# Shaping a minibinder for an AraC family regulator

The surface this binder covers runs along a helix near the target's N-terminus, over the loop that follows, and onto an arginine-bearing stretch from much later in the chain. The target is an AraC family transcriptional regulator from Bacillota, and the binder is a three-helix miniprotein of 66 residues.

Target sequence: MDKFLFINVMITFIETRIKRKIDYDELVYETGFSLPYIRELFQCQMNKSLYRYILERKIANAAFECRYTDRSLLSIGMSYGFNNADAFTRAFKRIVGTTPSELRKMDITIRRTKLCAGVYGIELFILNDKTMKGKGKNEE

Starting binder: MRSFLISLAMFIQEIRERIERLPDPEKRERAFRALDEFIRLFSDGDPARWPRHFEEVKEKFERLLQ

Structure prediction before any mutation:
Amino acid sequence: MDKFLFINVMITFIETRIKRKIDYDELVYETGFSLPYIRELFQCQMNKSLYRYILERKIANAAFECRYTDRSLLSIGMSYGFNNADAFTRAFKRIVGTTPSELRKMDITIRRTKLCAGVYGIELFILNDKTMKGKGKNEE
Amino acid sequence: MRSFLISLAMFIQEIRERIERLPDPEKRERAFRALDEFIRLFSDGDPARWPRHFEEVKEKFERLLQ
């Protein structure tokens, strides 16, 4: 599997399962790679750990729902696997730069992601485009 | 062997490339939003229904990209 296909498969796997617990045994079965190897390849290609990428994708989807639906913030957080509102708010603020309730009040346009072969991260647009970390930024 | 996951990933990549070639930025944005929405249907749905969702994605994008 070339690196272009690998990244597309990984992104597709994550995005189709973003609201459920990710079954890594399923991922190993579908790709034929061991989980340690998958994690290493993903880190090399995305400059980001698989865990961090999944967390950012969950938050991007949650941010879209905060902006464009009337669902309660607790319900949104739980649908992405957060155990309580405080855990959700902390992760959300760390990644987005503002709280879910503050984001909901903003008159901004939010995109969930650009889906392409291993290139794209989360795109969120809030005031002055300062909260979103794009592809190619230093991710620690 | 070509799994359902690999087939879906290849299709999504093809659709993304077609969307990027659209000349109208507003139409591109609407098409990317539609792609994101259809990917989300898999995350909300029963895996037994995924072949049907895949066909719905194909039909949707055939209409959007005509």

All structures and outcomes here are computed predictions, with no experiment behind them. Each step makes one or two substitutions in the best design so far and is compared with that design.

## Step 1: Positions 8 and 36

Changing leucine 8 to phenylalanine and aspartate 36 to proline greatly reduces predicted binding. Leu8 originally rests against target Thr12 and Asp36 against target Arg112, but the variant cannot be placed reliably. Proline may disrupt the binder's second helix, or the larger ring may crowd the threonine. Neither is kept.

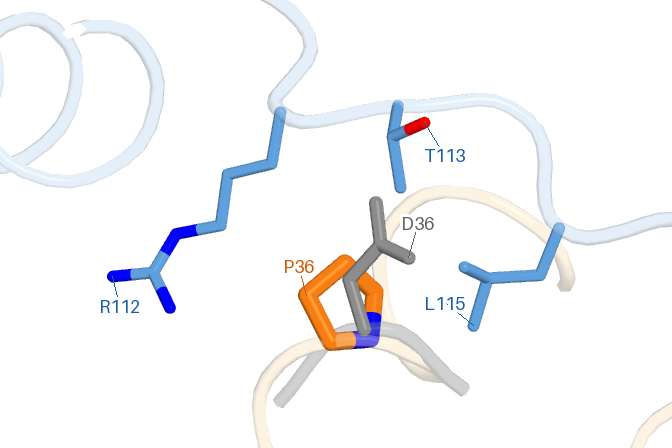
Aspartate 36 to proline, overlaid on the earlier pose, with the old side chain gray, the new one orange, and target Arg112, Thr113 and Leu115 blue. Each close-up shows one of several predicted models, with close polar atoms joined by dashes; the text goes by what most predictions agree on, which may be fewer bonds.

## Step 2: Position 10

With methionine 10 changed to serine, the design is expected to be a weaker binder. Met10 only grazes target Leu5, yet without it the docking becomes uncertain. A small polar serine may give up both hydrophobic cover and helix stability, so methionine stays.

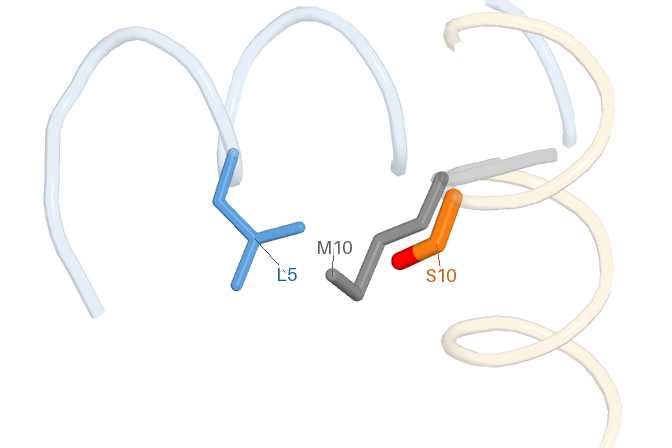
Methionine 10 to serine, beside target Leu5.

## Step 3: Positions 33 and 39

Arginine 33 goes to isoleucine and isoleucine 39 to glutamine, and the predicted effect is strongly negative. Arg33 lies at the edge of target Arg111, while Ile39 sits against target Glu15. No dependable complex emerges afterward, perhaps because glutamine replaces isoleucine's nonpolar bulk poorly. The pair is dropped.

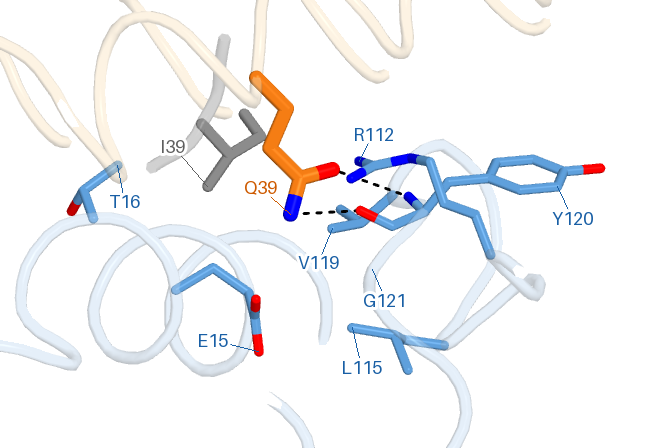
Isoleucine 39 to glutamine, near target Glu15, Thr16 and Tyr120.

## Step 4: Positions 29 and 42

When glutamate 29 changes to lysine and phenylalanine 42 to tryptophan, the modelled interaction gets weaker. Glu29 forms a salt bridge with target Arg111, and Phe42 covers target Thr16 and makes a backbone hydrogen bond to target Arg20. The variant's placement is unclear, with charge repulsion and an oversized ring both plausible causes. Both originals remain.

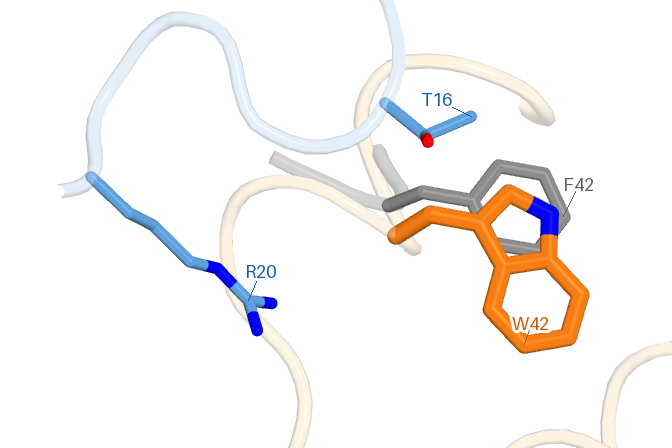
Phenylalanine 42 to tryptophan, with target Thr16 and Arg20.

## Step 5: Positions 1 and 37

Changing methionine 1 to serine and glutamate 37 to glycine improves predicted binding. Neither position holds a steady contact with the target, before or after. Binder Ile39 gains packing against target Tyr120, which could reflect a small shift of the second helix, but the contacts offer no direct explanation. Both substitutions carry forward.

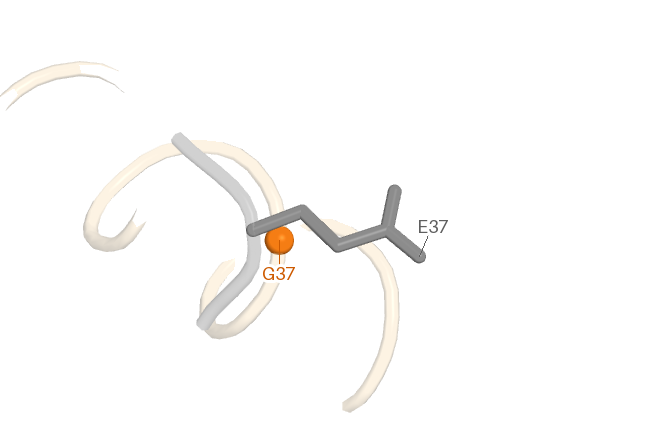
Glutamate 37 to glycine, with no target residue close enough to draw.

## Step 6: Positions 8 and 40

Leucine 8 goes to phenylalanine and arginine 40 to alanine, and the modelled interaction gets much weaker. Leu8 lies on target Thr12, and Arg40 now just brushes target Phe64. The variant finds no convincing fit and is discarded. Phenylalanine 8 also appears in step 1, suggesting limited room there, though it is never tested alone.

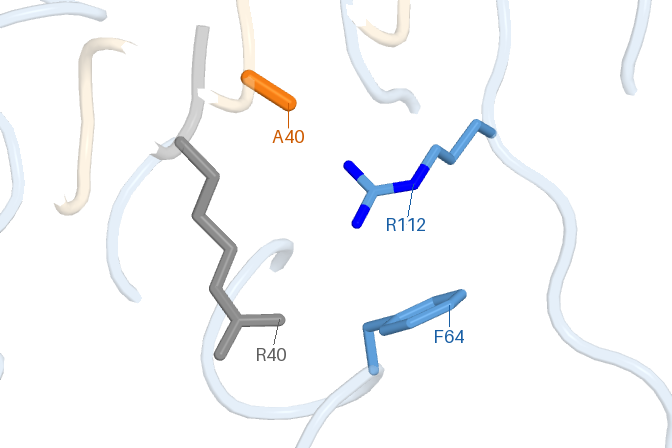
Arginine 40 to alanine, near target Phe64 and Arg112.

## Step 7: Positions 16 and 42

After arginine 16 changes to threonine and phenylalanine 42 to isoleucine, predicted binding is sharply reduced. Arg16 skims the target around Leu115 and Tyr120, and Phe42 leans on target Thr16. Both replacements branch close to the backbone, which may strain their helices and explain the uncertain docking. Neither is retained.

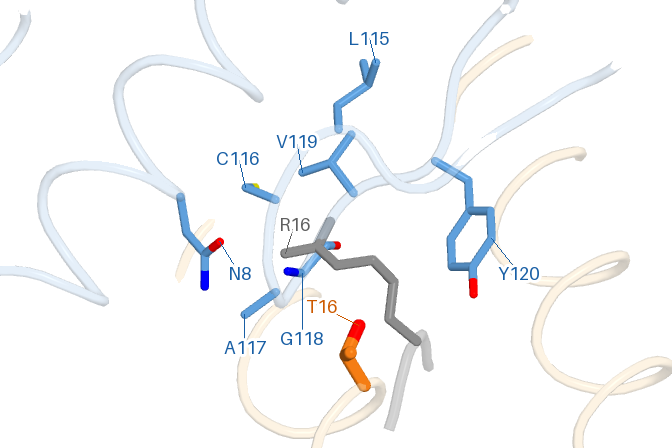
Arginine 16 to threonine, with target Asn8 and Leu115 through Tyr120.

## Step 8: Positions 20 and 43

The predicted effect of changing glutamate 20 to glutamine and serine 43 to lysine is strongly negative. Glu20 pairs with target Lys114, and Ser43 tucks against target Thr16. Glutamine removes the charge needed for that salt bridge, while lysine may be too long for serine's niche. The variant has no well-defined position on the target and is set aside.

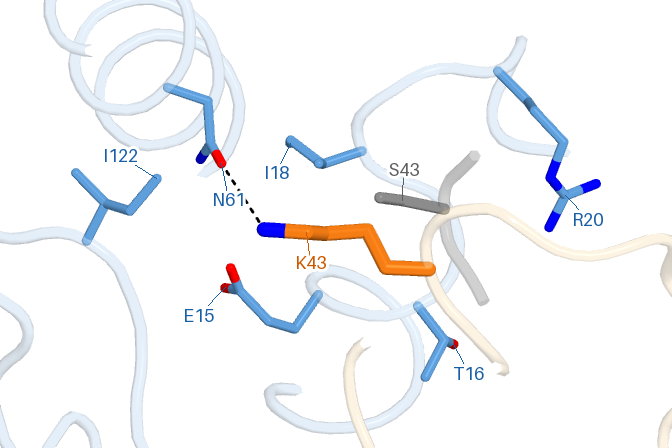
Serine 43 to lysine, among target Glu15, Thr16, Ile18 and Arg20.

## Step 9: Positions 13 and 33

With glutamine 13 changed to methionine and arginine 33 to glutamate, the design is expected to be a stronger binder. Met13 gives up a hydrogen bond to target Asn8 but still packs there, and its flexible nonpolar chain also reaches target Phe4 and Leu5. Glu33 forms a salt bridge with target Arg111, where Arg33 has no stable contact.

Elsewhere, binder Arg16 and Arg40 settle against target Cys116 and Arg112 respectively, while Ile39 leaves target Tyr120. The gain could come from hydrophobic packing, charge matching or both, and both substitutions are kept.

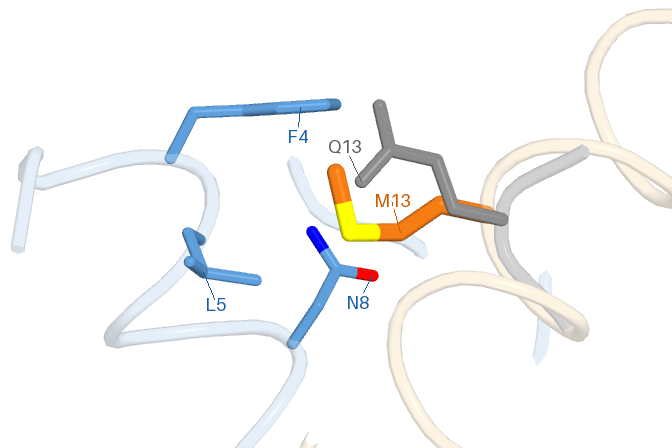
Glutamine 13 to methionine, beside target Phe4, Leu5 and Asn8.

## Step 10: Positions 29 and 36

Changing glutamate 29 to tyrosine and aspartate 36 to tyrosine reduces predicted binding. The acids form salt bridges with target Arg111 and Arg112. The rings still touch those arginines, and Tyr36 hydrogen bonds to target Asn61, but this apparently cannot replace the charge pairing. Binder Arg40 also moves off target Arg112 and near the similarly charged target Lys19. The acids stay.

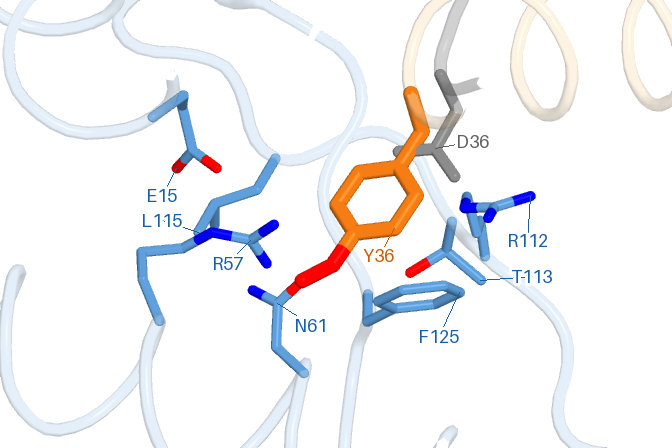
Aspartate 36 to tyrosine, near target Asn61, Arg112 and Thr113.

## Step 11: Positions 9 and 42

Alanine 9 goes to glycine and phenylalanine 42 to isoleucine, giving what is expected to be a much weaker binder. Ala9 fits its methyl group against target Val9 and Thr12, and Phe42 meets target Thr16. Removing the methyl and the ring may loosen both interface helices, and no trustworthy arrangement remains. The pair is rejected.

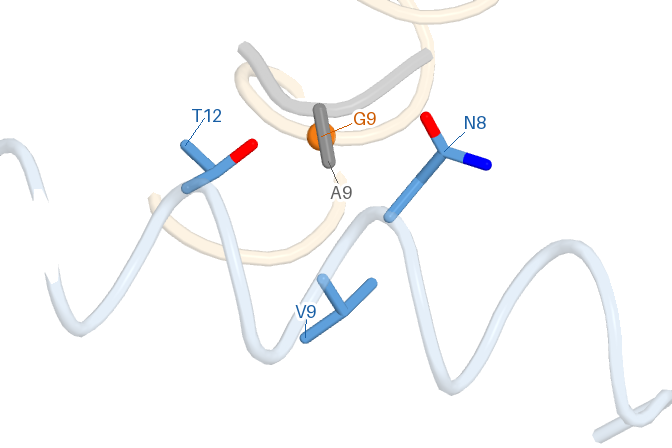
Alanine 9 to glycine, with target Asn8, Val9 and Thr12.

## Step 12: Position 45

When glycine 45 changes to threonine, the modelled interaction gets stronger. This loop residue makes a backbone hydrogen bond to target Arg20 in both versions, so the contacts do not explain the gain. Threonine may steady the loop by restricting its motion. It joins the best design so far.

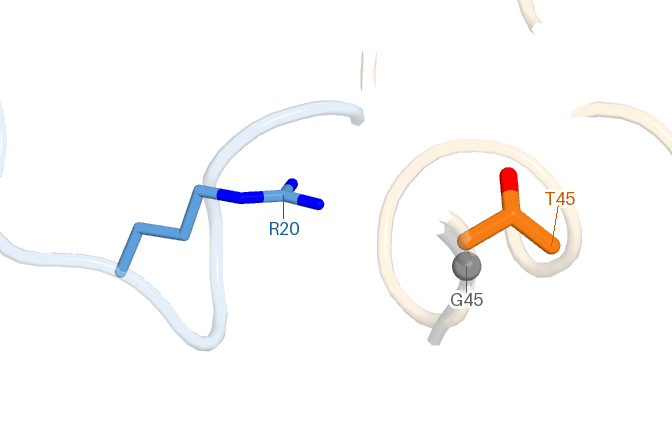
Glycine 45 to threonine, beside target Arg20.

## Step 13: Position 47

Changing proline 47 to lysine leaves predicted binding essentially unchanged. Pro47 rests on target Arg20, whereas Lys47 forms a salt bridge with target Glu26 but approaches the positive target Arg17. Target Thr16 gains a backbone hydrogen bond with binder Ser43 and loses packing from binder Trp50. These effects may cancel, and proline stays.

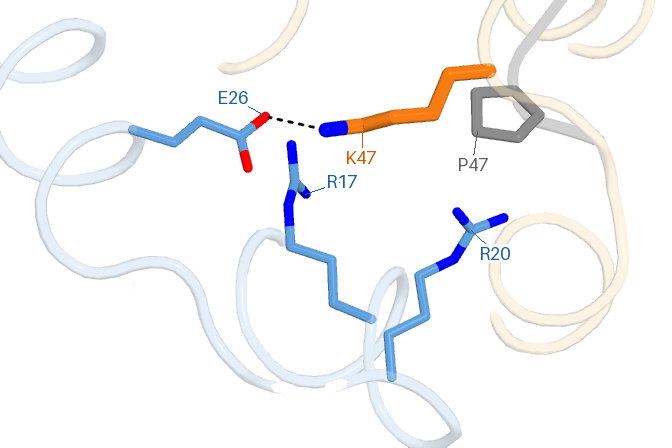
Proline 47 to lysine, with target Arg17, Arg20 and Glu26.

## Step 14: Positions 10 and 40

Methionine 10 goes to leucine and arginine 40 to valine, and the predicted effect is roughly neutral. Leu10 sits more firmly on target Leu5, and Val40 meets target Ile18, ending a like-charge encounter with target Arg112, which now pairs with binder Glu33. Possibly offsetting this, binder Asp36 nears the negative target Glu15 and Trp50 leaves target Thr16. Neither substitution is adopted.

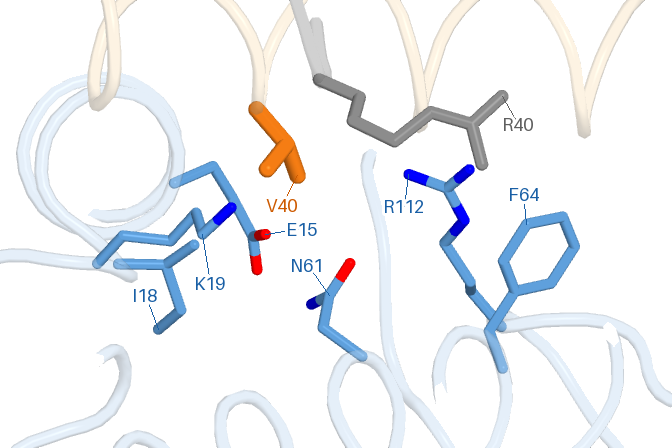
Arginine 40 to valine, near target Glu15, Ile18 and Arg112.

## Step 15: Positions 32 and 36

With phenylalanine 32 changed to glutamate and aspartate 36 to alanine, the modelled interaction gets weaker. Ala36 loses the salt bridge to target Arg112 and only grazes target Thr113 and Tyr120, although binder Ser43 gains contacts with target Thr16 and Lys19. Position 32 has no lasting target contact either way, but a charge there could disturb the binder's fold. Both are reverted.

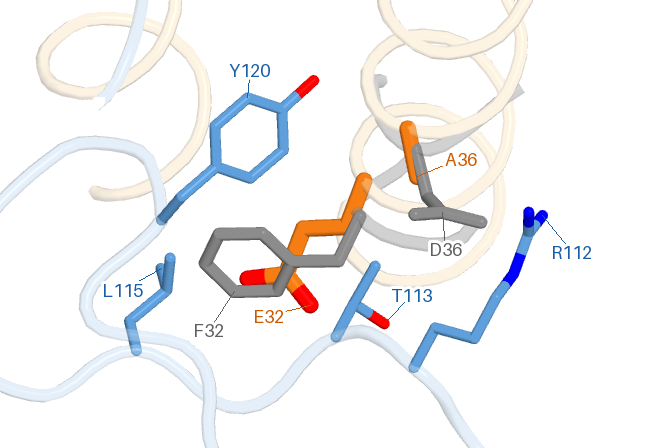
Aspartate 36 to alanine and phenylalanine 32 to glutamate, with target Arg112, Thr113, Leu115 and Tyr120.

## Step 16: Position 16

Predicted binding is about the same after changing arginine 16 to glutamine. Arg16 hydrogen bonds to target Asn8 and lies against target Leu115, while the shorter Gln16 just reaches target Ala117. A salt bridge gained between binder Glu20 and target Lys114 may compensate. Arginine is retained.

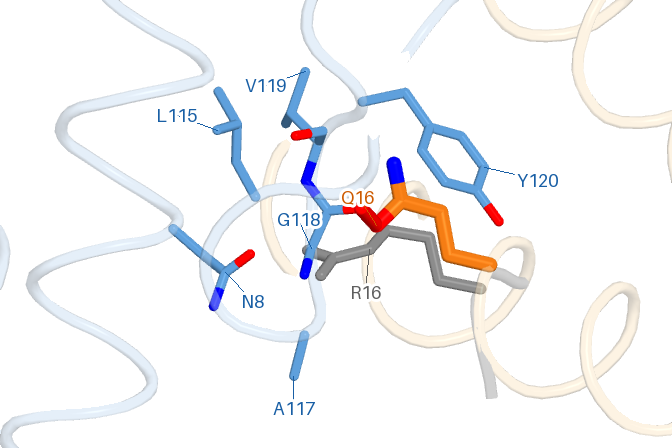
Arginine 16 to glutamine, near target Asn8, Leu115 and Ala117.

## The resulting design

The overall best is the design from step 12, which is expected to be a much stronger binder than the start. It carries methionine 1 to serine, glutamine 13 to methionine, arginine 33 to glutamate, glutamate 37 to glycine and glycine 45 to threonine.

Final binder: SRSFLISLAMFIMEIRERIERLPDPEKRERAFEALDGFIRLFSDTDPARWPRHFEEVKEKFERLLQ

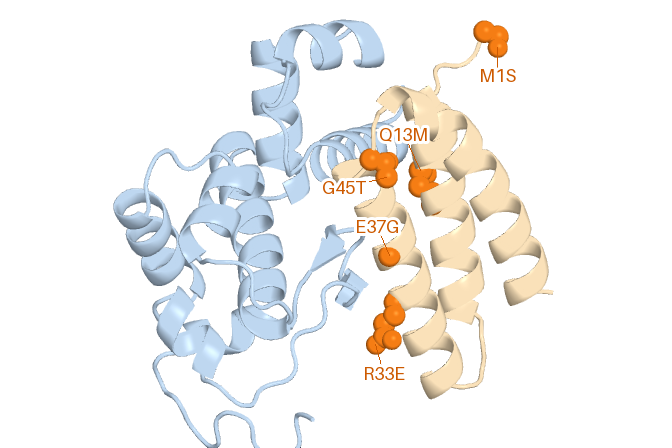
The final complex, with the target pale blue, the binder pale orange and side chains that differ from the start as orange spheres.

## What this target wants from a binder

Along the target's N-terminal helix, the predictions favor nonpolar side chains of modest size. Binder Leu5, Leu8 and Ala9 gather around target Thr12, and Met13 extends the cover to target Phe4 and Leu5. Toward the following loop, they favor aromatic Phe42 and Trp50 and small Ser43 against target Thr16, with Ile39 on target Glu15, Asp44 pairing with target Lys19, and threonine over glycine at binder position 45.

Opposite target Arg111 and Arg112, the predictions favor acids at binder positions 29 and 36, and perhaps 33, whose salt bridge does not persist in the final model. Binder positions 16, 40 and 47 appear more forgiving.

The predictions argue against removing those acids, putting serine at binder position 10, enlarging 8 or 43, or replacing Phe42. Apart from the serine, these cautions come from paired substitutions, so the part played by each residue remains an inference.